The target is a bacterial DUF1499 domain-containing protein.

Target sequence: MFNFSGKRPENLGVTDGKLNACPGTPNCVCSQSDRPQEKIEALPAVSLDQLRQVIEGLERTTIIKQTDNYLYAEFKSKLMGFVDDVEFFHDGQAIQVRSASRLGKSDLGANRERVEMIRSAIQFM

Starting antibody Fv, numbered sequentially along each chain: VH: EVQLVQSGAEVKKPGESLNISCKASGYTFTSYLIAWVRQLPGKGLEWMGIIRPSNGATRYSPSFQGQVTISADKSISTAYLQWRSLKASDSAVYYCARKSRDNLSFDLWGRGTLVTVSS VL: QSVLTQPPSVSGAPGQRVTISCAGSSSDILDRTKVYWYQQLPGTAPKLLIYGNNKRPSGVPDRFSGSKSGTSASLAITGLQAEDEADYYCQSLDFSGGFSDVFGTGTKVTVL

Here is the predicted structure of the unmutated complex.
């Protein structure tokens, strides 16, 4: 079985209150982007602990890093092992989010679907 | 000791209201979700809904939405399950259970509250 | 809403192996969510047996094991003992309901 996980990016995180910009390919969404095709609403300001609980209930996820205001997780595809890198930045008013496929050009809406699914799970929290 | 202590058995008539309780001890109540689970006589477990005690947020199974109210009083570490108007079909054992923060299992259960509704 | 279907009953002689299946009704459960198992001895509250598909809490004997593939999960009991006679339930998060929980239909294990 081929593994399409690619190399984990080394430059992720928060710089000057911002997550990295999306690279322009249609496989990335970011709440801090002004480009309509990439834009997604920030998540409600739940604790990162509550957000972690949601992620840990899902299959094929790995928490990579968590600090007081930052959480980074990998989401793998079932068959080919493609990885989406998902970052959350709690800015004090909301959770900013970036969900991006590590490899390829298109995600068939997977990154947007993922963020909206997480939003639904945390809203009652 | 870490436990959930549920209120005692209830015998009620159709149309009456009921409030049963689940008191946590030995751990920080506001740090864990609490679910309510119904077990009809001779039947399986049914998830009714869940509450986050720290902020009162709830989620209900579609089968129970509008049928019961789940609430919590964090000052006394207690979760509640309430009916406005009981039916005979509500006769069951009702469990409260804590959801683990580490692995999301229901790792702590109350002993159950038997509710009997008969005319 | 998703359903987790289990056989109503299974039985085995002491020392034998029994398995209990747990099948999800759609891809919104089990395929994307982890499975948990509970034992309910007669007249008692349920007790956690397996979490995260195949992990045992402290104090649960290693003759209980869990597995999961796709939308299907299984609990195995080896070296069946009289005290294993109980009801067993799988449980998972229902992804379509924003992480609502679903219990399986339940399986009675009878020791012959």
């Amino acid at each position: 079985m081929f593994n399409f996980s690619g190399k984990r990016p080394e430059n992720l995180g928060v710089t000057d209150g911002k997550l990295n910009a999306c690279p322009g390919t249609p496989n990335c969404v970011c709440s801090q982007s002004d480009r309509p095709q990439e834009k997604i609403e920030a998540l409600p300001a739940v604790s990162l602990d509550q957000l972690r609980q949601v992620i840990e209930g899902l299959e094929r996820t790995t928490i990579i890093k968590q600090t007081d205001n930052y959480l980074y997780a990998e989401f793998k595809s079932k068959l080919m092992g493609f990885v989406d890198d998902v970052e959350f930045f709690h800015d004090g008013q909301a959770i900013q989010v970036r969900s991006a496929s590590r490899l390829g050009k298109s995600d068939l809406g997977a990154n947007r679907e993922r963020v909206e699914m997480i939003r639904s799970a945390i809203q009652f929290m | 000791e870490v436990q959930l202590v549920q209120s005692g058995a209830e015998v009620k008539k159709p149309g009456e209201s009921l409030n049963i309780s689940c008191k946590a001890s030995g751990y920080t109540f506001t740090s864990y979700l609490i679910a309510w689970v119904r077990q009809l006589p001779g039947k399986g477990l049914e998830w009714m809904g869940i509450i986050r005690p720290s902020n009162g947020a709830t989620r209900y199974s579609p089968s129970f939405q509008g049928q019961v109210t789940i609430s919590a009083d964090k000052s006394i570490s207690t979760a509640y399950l309430q009916w406005r108007s009981l039916k005979a079909s509500d006769s069951a054992v009702y469990y409260c259970a804590r959801k683990s923060r580490d692995n999301l299992s229901f790792d702590l259960w109350g002993r159950g509250t038997l509710v009997t509704v008969s005319s | 809403q998703s359903v987790l279907t289990q056989p109503p009953s299974v039985s085995g002689a002491p020392g034998q192996r029994v398995t209990i299946s747990c099948a999800g009704s759609s891809s919104d459960i089990l395929d994307r969510t982890k499975v948990y198992w509970y034992q309910q001895l007669p007249g008692t509250a349920p007790k956690l047996l397996i979490y995260g598909n195949n992990k045992r809490p402290s104090g649960v004997p290693d003759r209980f094991s869990g597995s999961k593939s796709g939308t299907s999960a299984s609990l195995a009991i080896t070296g069946l003992q009289a005290e294993d006679e109980a009801d067993y339930y799988c449980q998972s998060l229902d992804f379509s309901g924003g992480f609502s929980d679903v219990f399986g239909t339940g399986t009675k294990v009878t020791v012959l």

All structures and binding outcomes here are computed predictions, not laboratory measurements.

Problem. Heavy Ala57 rests on target Phe124, while light Asp31 bonds to target Arg60 through its backbone and forms a salt bridge with Lys78. Is heavy p.Ala57Lys + light p.Asp31Gly predicted to bind less well than the starting design?

Solution. No, about as well, so the start remains the working design. Lys57 keeps Phe124 and adds a hydrogen bond to the target's Gln123 backbone. Gly31 keeps its backbone bond but loses the salt bridge. These changes may cancel, or both may matter little.

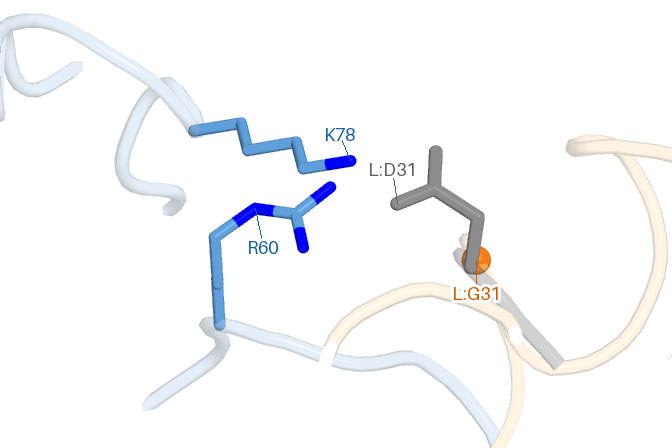
Light p.Asp31Gly beside target Arg60 and Lys78, with the old side chain gray, the new orange and target residues blue. In every panel, a dashed line is a polar contact in that particular model; the text goes by what most predictions agree on, which may be fewer bonds.

Problem. Heavy p.Ala57Trp alone enlarges that small contact with target Phe124. Good idea or bad idea for predicted binding?

Solution. Neither: modelled binding holds steady, and the mutation is dropped. Trp57 trades Phe124 for packing and a hydrogen bond with target Gln123. Heavy Arg52 gains backbone partners nearby, but heavy Arg59 loses Phe124, suggesting that contacts are merely redistributed.

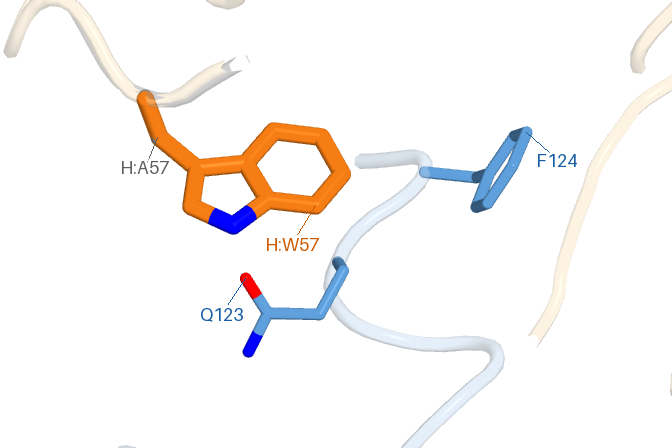
Heavy p.Ala57Trp with target Gln123 and Phe124, the old binder overlaid on the new pose.

Problem. Heavy Leu33 in CDR-H1 has no stable target contact, and light Phe95 in CDR-L3 lies against target Leu58 and Met117. Is heavy p.Leu33Pro + light p.Phe95Leu predicted to be beneficial, detrimental or neutral?

Solution. Beneficial, and both mutations enter the working design. Pro33 meets target Met125, while Leu95 keeps both hydrophobic partners. Proline may steady its loop, or leucine may fit more easily, but their contributions cannot be separated.

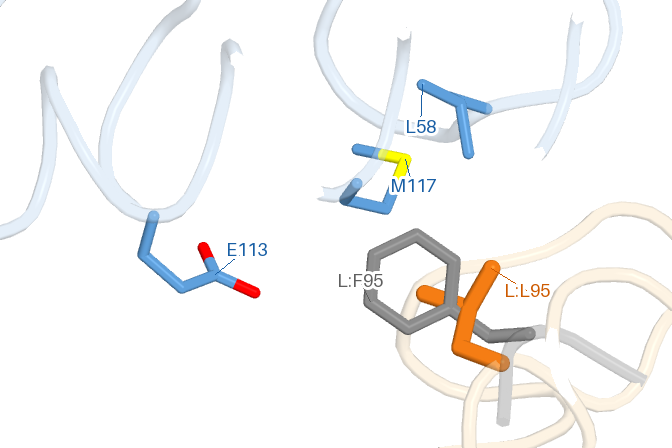
Light p.Phe95Leu with target Leu58, Glu113 and Met117.

Problem. Light Arg32 forms a salt bridge with target Glu113 and a backbone bond with Glu59; light Gly98 grazes target Ser120. Should light p.Arg32Ala + p.Gly98Asn be considered a predicted gain-of-binding variant?

Solution. No, it is expected to lose binding and is discarded. Ala32 retains only the backbone bond, Asn98 just brushes target Phe124, and light Phe99 loses target Val54 and Leu58. The missing charge pair is a plausible cause, though replacing glycine could also disturb CDR-L3.

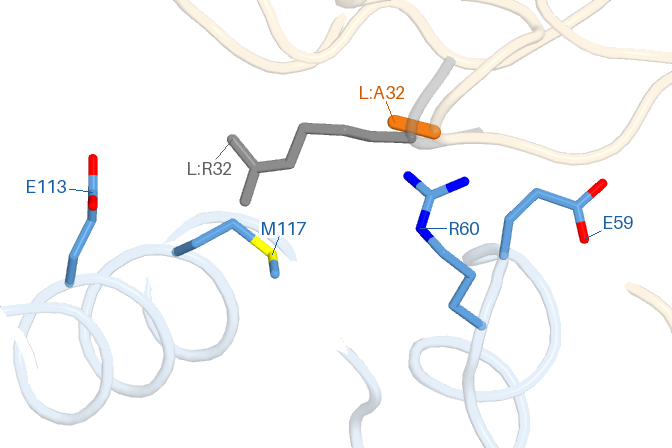
Light p.Arg32Ala with target Glu59, Arg60, Glu113 and Met117.

Problem. Heavy Leu104 in CDR-H3 touches target Gln53 and Met125. Is heavy p.Leu104Phe predicted to bind less well than the working design?

Solution. No, it is predicted to bind better and is kept. Phe104 covers target Val54, Gly57, Ala121 and Met125, and light Leu95 also reaches Ala121. The small glycine and alanine probably leave a hollow between the target's helices that a flat, nonpolar ring fills well.

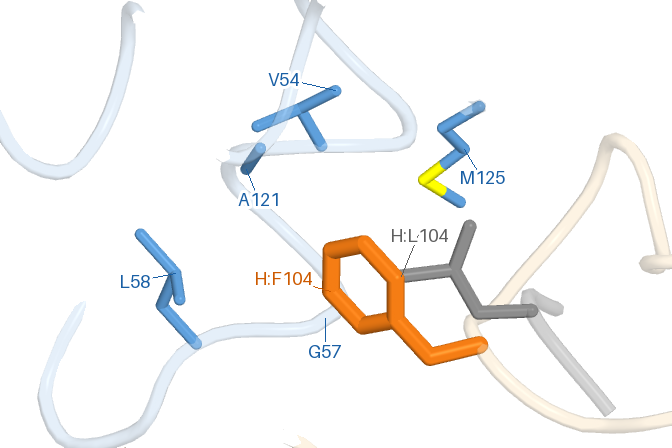
Heavy p.Leu104Phe with target Val54, Gly57, Leu58, Ala121 and Met125, the old binder overlaid on the new pose.

Problem. Heavy Phe104 occupies that patch, and light Thr33 skims target Gly57, Leu58 and Glu59. Is heavy p.Phe104Tyr + light p.Thr33Val a good or bad idea for predicted binding?

Solution. Bad: computed binding drops, and neither mutation stays. Tyr104 hydrogen-bonds to the target's Val54 backbone, but both it and light Leu95 lose Ala121. Val33 remains peripheral. The hydroxyl may suit this nonpolar site poorly, although it is not tested alone.

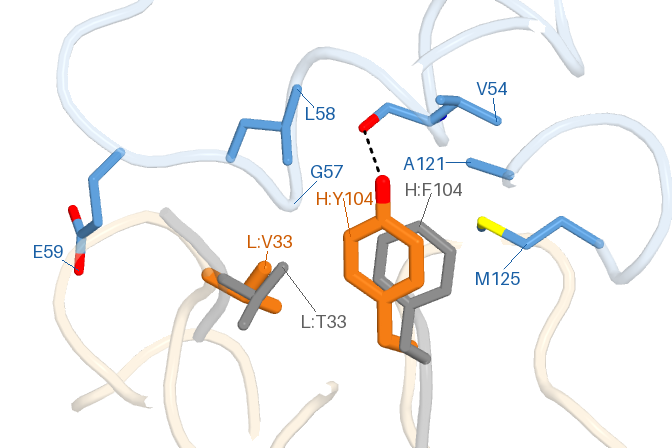
Heavy p.Phe104Tyr + light p.Thr33Val with target Val54, Gly57, Leu58, Glu59, Ala121 and Met125.

Problem. Heavy p.Phe104Trp places a larger ring where phenylalanine meets target Val54, Gly57, Ala121 and Met125. Which label fits the prediction: beneficial, detrimental or neutral?

Solution. Detrimental, so Phe104 stays. Tryptophan keeps those partners and bonds to the target's Gln53 backbone, yet light Leu95 again loses Ala121. The extra bulk may disturb neighboring packing by more than a hydrogen bond repays.

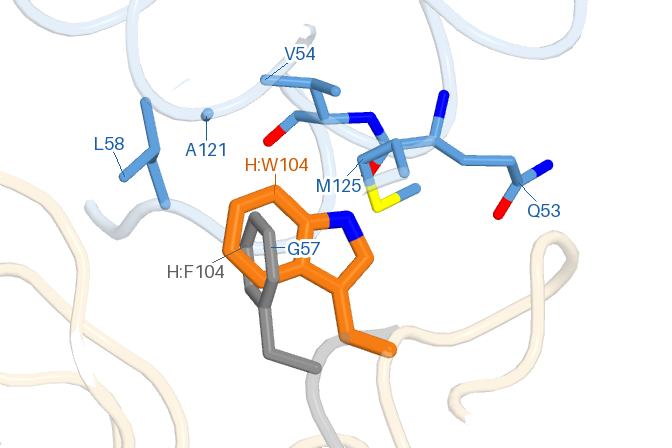
Heavy p.Phe104Trp with target Gln53, Val54, Gly57, Leu58, Ala121 and Met125.

Problem. Heavy Ala57 touches target Phe124, and light Phe99 touches target Ala121 and Phe124. Does heavy p.Ala57Val + light p.Phe99Tyr count as a predicted gain-of-binding variant?

Solution. Yes, it gains modelled binding and becomes the working design. Both residues keep the same partners, so the contacts do not explain the gain. A snugger fit around Phe124 is possible, but neither mutation can be credited alone.

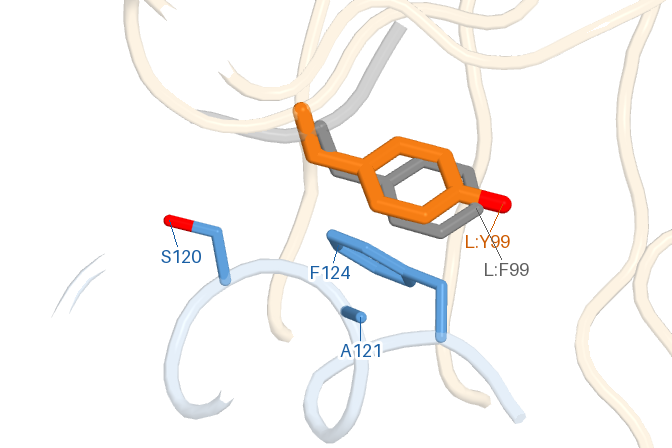
Light p.Phe99Tyr with target Ser120, Ala121 and Phe124.

Problem. Heavy Thr58 grazes target Phe124, while light Leu95 sits against target Met117, Ser120 and Ala121. Is heavy p.Thr58Arg + light p.Leu95Ile predicted to bind less well than the working design?

Solution. No, about as well, and the working design is unchanged. Arg58 stays marginal, and Ile95 keeps leucine's partners. This patch seems to accept either branched hydrophobic side chain.

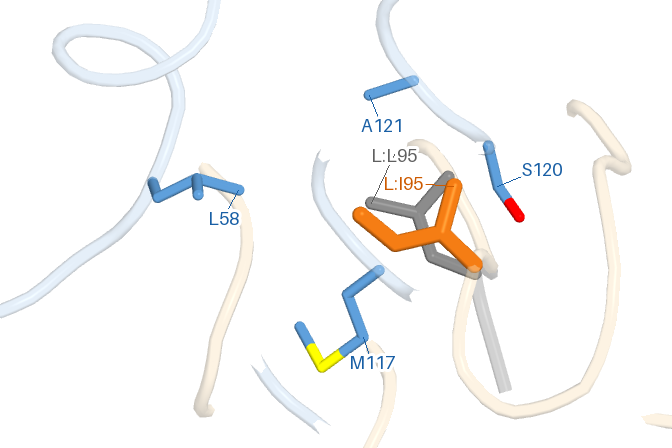
Light p.Leu95Ile with target Leu58, Met117, Ser120 and Ala121.

Problem. Heavy Phe104 and light Tyr99 share target Ala121, and Tyr99 also touches Phe124. Heavy p.Phe104Tyr + light p.Tyr99Arg: good idea or bad idea for predicted binding?

Solution. Bad: expected binding falls sharply, and the pair is rejected. Both new residues lose Ala121, with Arg99 lying on target Ser120 and Phe124 instead. Heavy Pro33 and Ile50 also lose Phe124. Adding a hydroxyl and a charge probably unsettles this hydrophobic cluster.

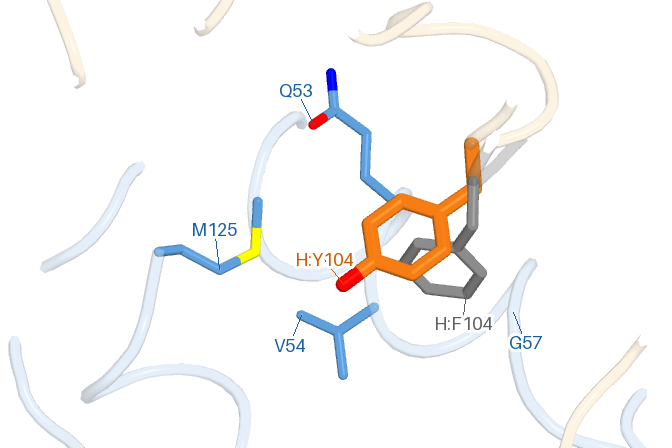
Heavy p.Phe104Tyr with target Gln53, Val54, Gly57 and Met125, the old binder overlaid on the new pose.

Problem. Heavy Asp102 lightly touches target Gln53 and Met125, and light Gly98 now bonds through its backbone to target Ser120. Is heavy p.Asp102Pro + light p.Gly98Tyr predicted to be beneficial, detrimental or neutral?

Solution. Detrimental, and neither is kept. Pro102 makes no lasting contact, and Tyr98 loses the hydrogen bond. Both variants replacing Gly98 fare worse, hinting that CDR-L3 needs glycine's flexibility, though each carries a second mutation.

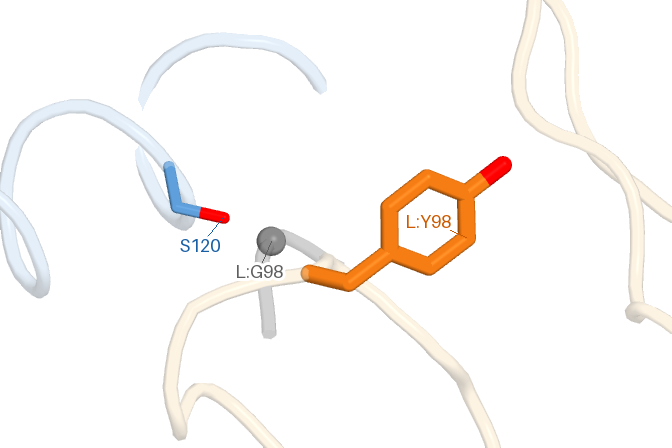
Light p.Gly98Tyr with target Ser120.

Problem. Heavy Pro33 now rests on target Phe124, and light Leu30 brushes target Glu59. Should heavy p.Pro33Ile + light p.Leu30Tyr be considered a predicted gain-of-binding variant?

Solution. No, it loses much of its computed binding and is set aside. Ile33 still touches Phe124, and Tyr30 has no steady partner. Heavy Arg52 loses Phe124 and its bond to the target's Ile122 backbone. A bulkier residue 33 may displace that arginine, though Tyr30 could also distort CDR-L1.

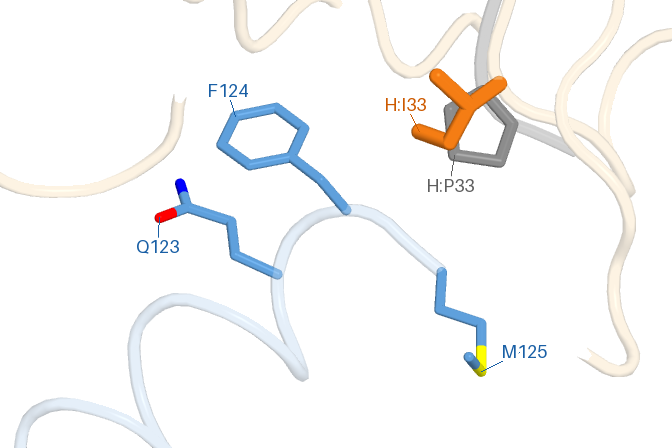
Heavy p.Pro33Ile with target Gln123, Phe124 and Met125.

Problem. Heavy Arg52 in CDR-H2 touches target Phe124 and hydrogen-bonds to the backbone of Ile122, Gln123 and Met125. Light Thr33 skims target residues 57 to 59. Is heavy p.Arg52Pro + light p.Thr33Gln predicted to bind less well than the working design?

Solution. Yes, far less well, so it is dropped. Pro52 keeps Phe124 but cannot donate hydrogen bonds, and heavy Phe104 loses target Gly57. Gln33 makes only glancing contacts. Losing arginine's hold on the target's tail is the likeliest cause, though it is not isolated.

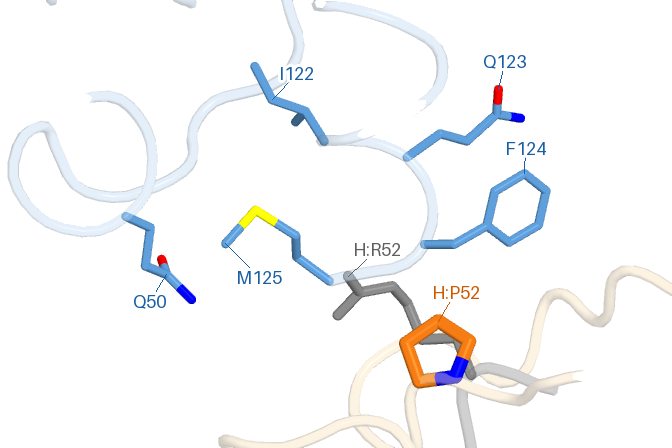
Heavy p.Arg52Pro with target Gln50, Ile122, Gln123, Phe124 and Met125.

Problem. Heavy Ser100 grazes target Met125, which heavy Phe104 covers along with Val54, Gly57 and Ala121. Is heavy p.Ser100Phe + p.Phe104Tyr a good or bad idea for predicted binding?

Solution. Bad: modelled binding declines, and the working design stands. Phe100 finds no stable contact. Tyr104 bonds to the target's Val54 backbone but loses Ala121 and Met125. Every Tyr104 variant gives up Ala121 and fares worse, which casts suspicion on the hydroxyl.

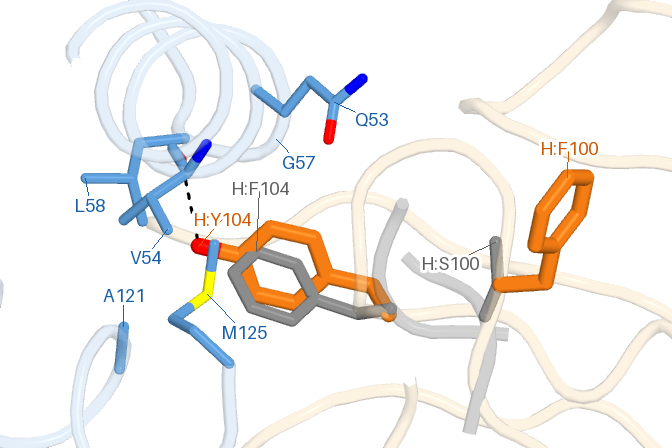
Heavy p.Ser100Phe + p.Phe104Tyr with target Gln53, Val54, Gly57, Leu58, Ala121 and Met125.

The best design carries heavy p.Leu33Pro + p.Ala57Val + p.Leu104Phe and light p.Phe95Leu + p.Phe99Tyr. It is predicted to bind far better than the start, with a confidently modelled interface.

Final sequence: VH: EVQLVQSGAEVKKPGESLNISCKASGYTFTSYPIAWVRQLPGKGLEWMGIIRPSNGVTRYSPSFQGQVTISADKSISTAYLQWRSLKASDSAVYYCARKSRDNFSFDLWGRGTLVTVSS VL: QSVLTQPPSVSGAPGQRVTISCAGSSSDILDRTKVYWYQQLPGTAPKLLIYGNNKRPSGVPDRFSGSKSGTSASLAITGLQAEDEADYYCQSLDLSGGYSDVFGTGTKVTVL

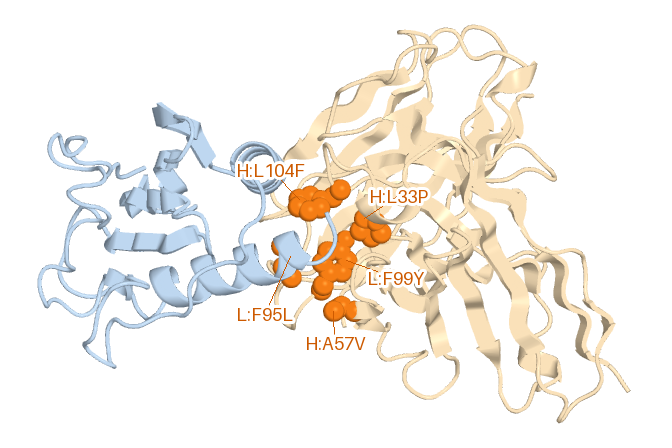
The final complex, with the target pale blue, the binder pale orange and side chains differing from the start shown as orange spheres.

The predictions favor close hydrophobic packing on this target, most clearly phenylalanine at heavy 104 against target Val54, Gly57, Ala121 and Met125. Leucine or isoleucine at light 95 and an aromatic ring at light 99 extend the cover over target Met117, Ala121 and Phe124. Heavy Pro33, Ile50, Val57 and Arg59 also surround Phe124.

Polar contacts complete the modelled interface. Heavy Arg52 holds the backbone of the target's tail, light Arg32 pairs with target Glu113, light Asn53 and Lys68 engage Glu59, and light Lys34 and Gly98 bond to the helices. The predictions discourage tryptophan at heavy 104 and, on evidence from paired mutations, tyrosine there, arginine at light 99, and replacing heavy Pro33, heavy Arg52, light Arg32 or light Gly98.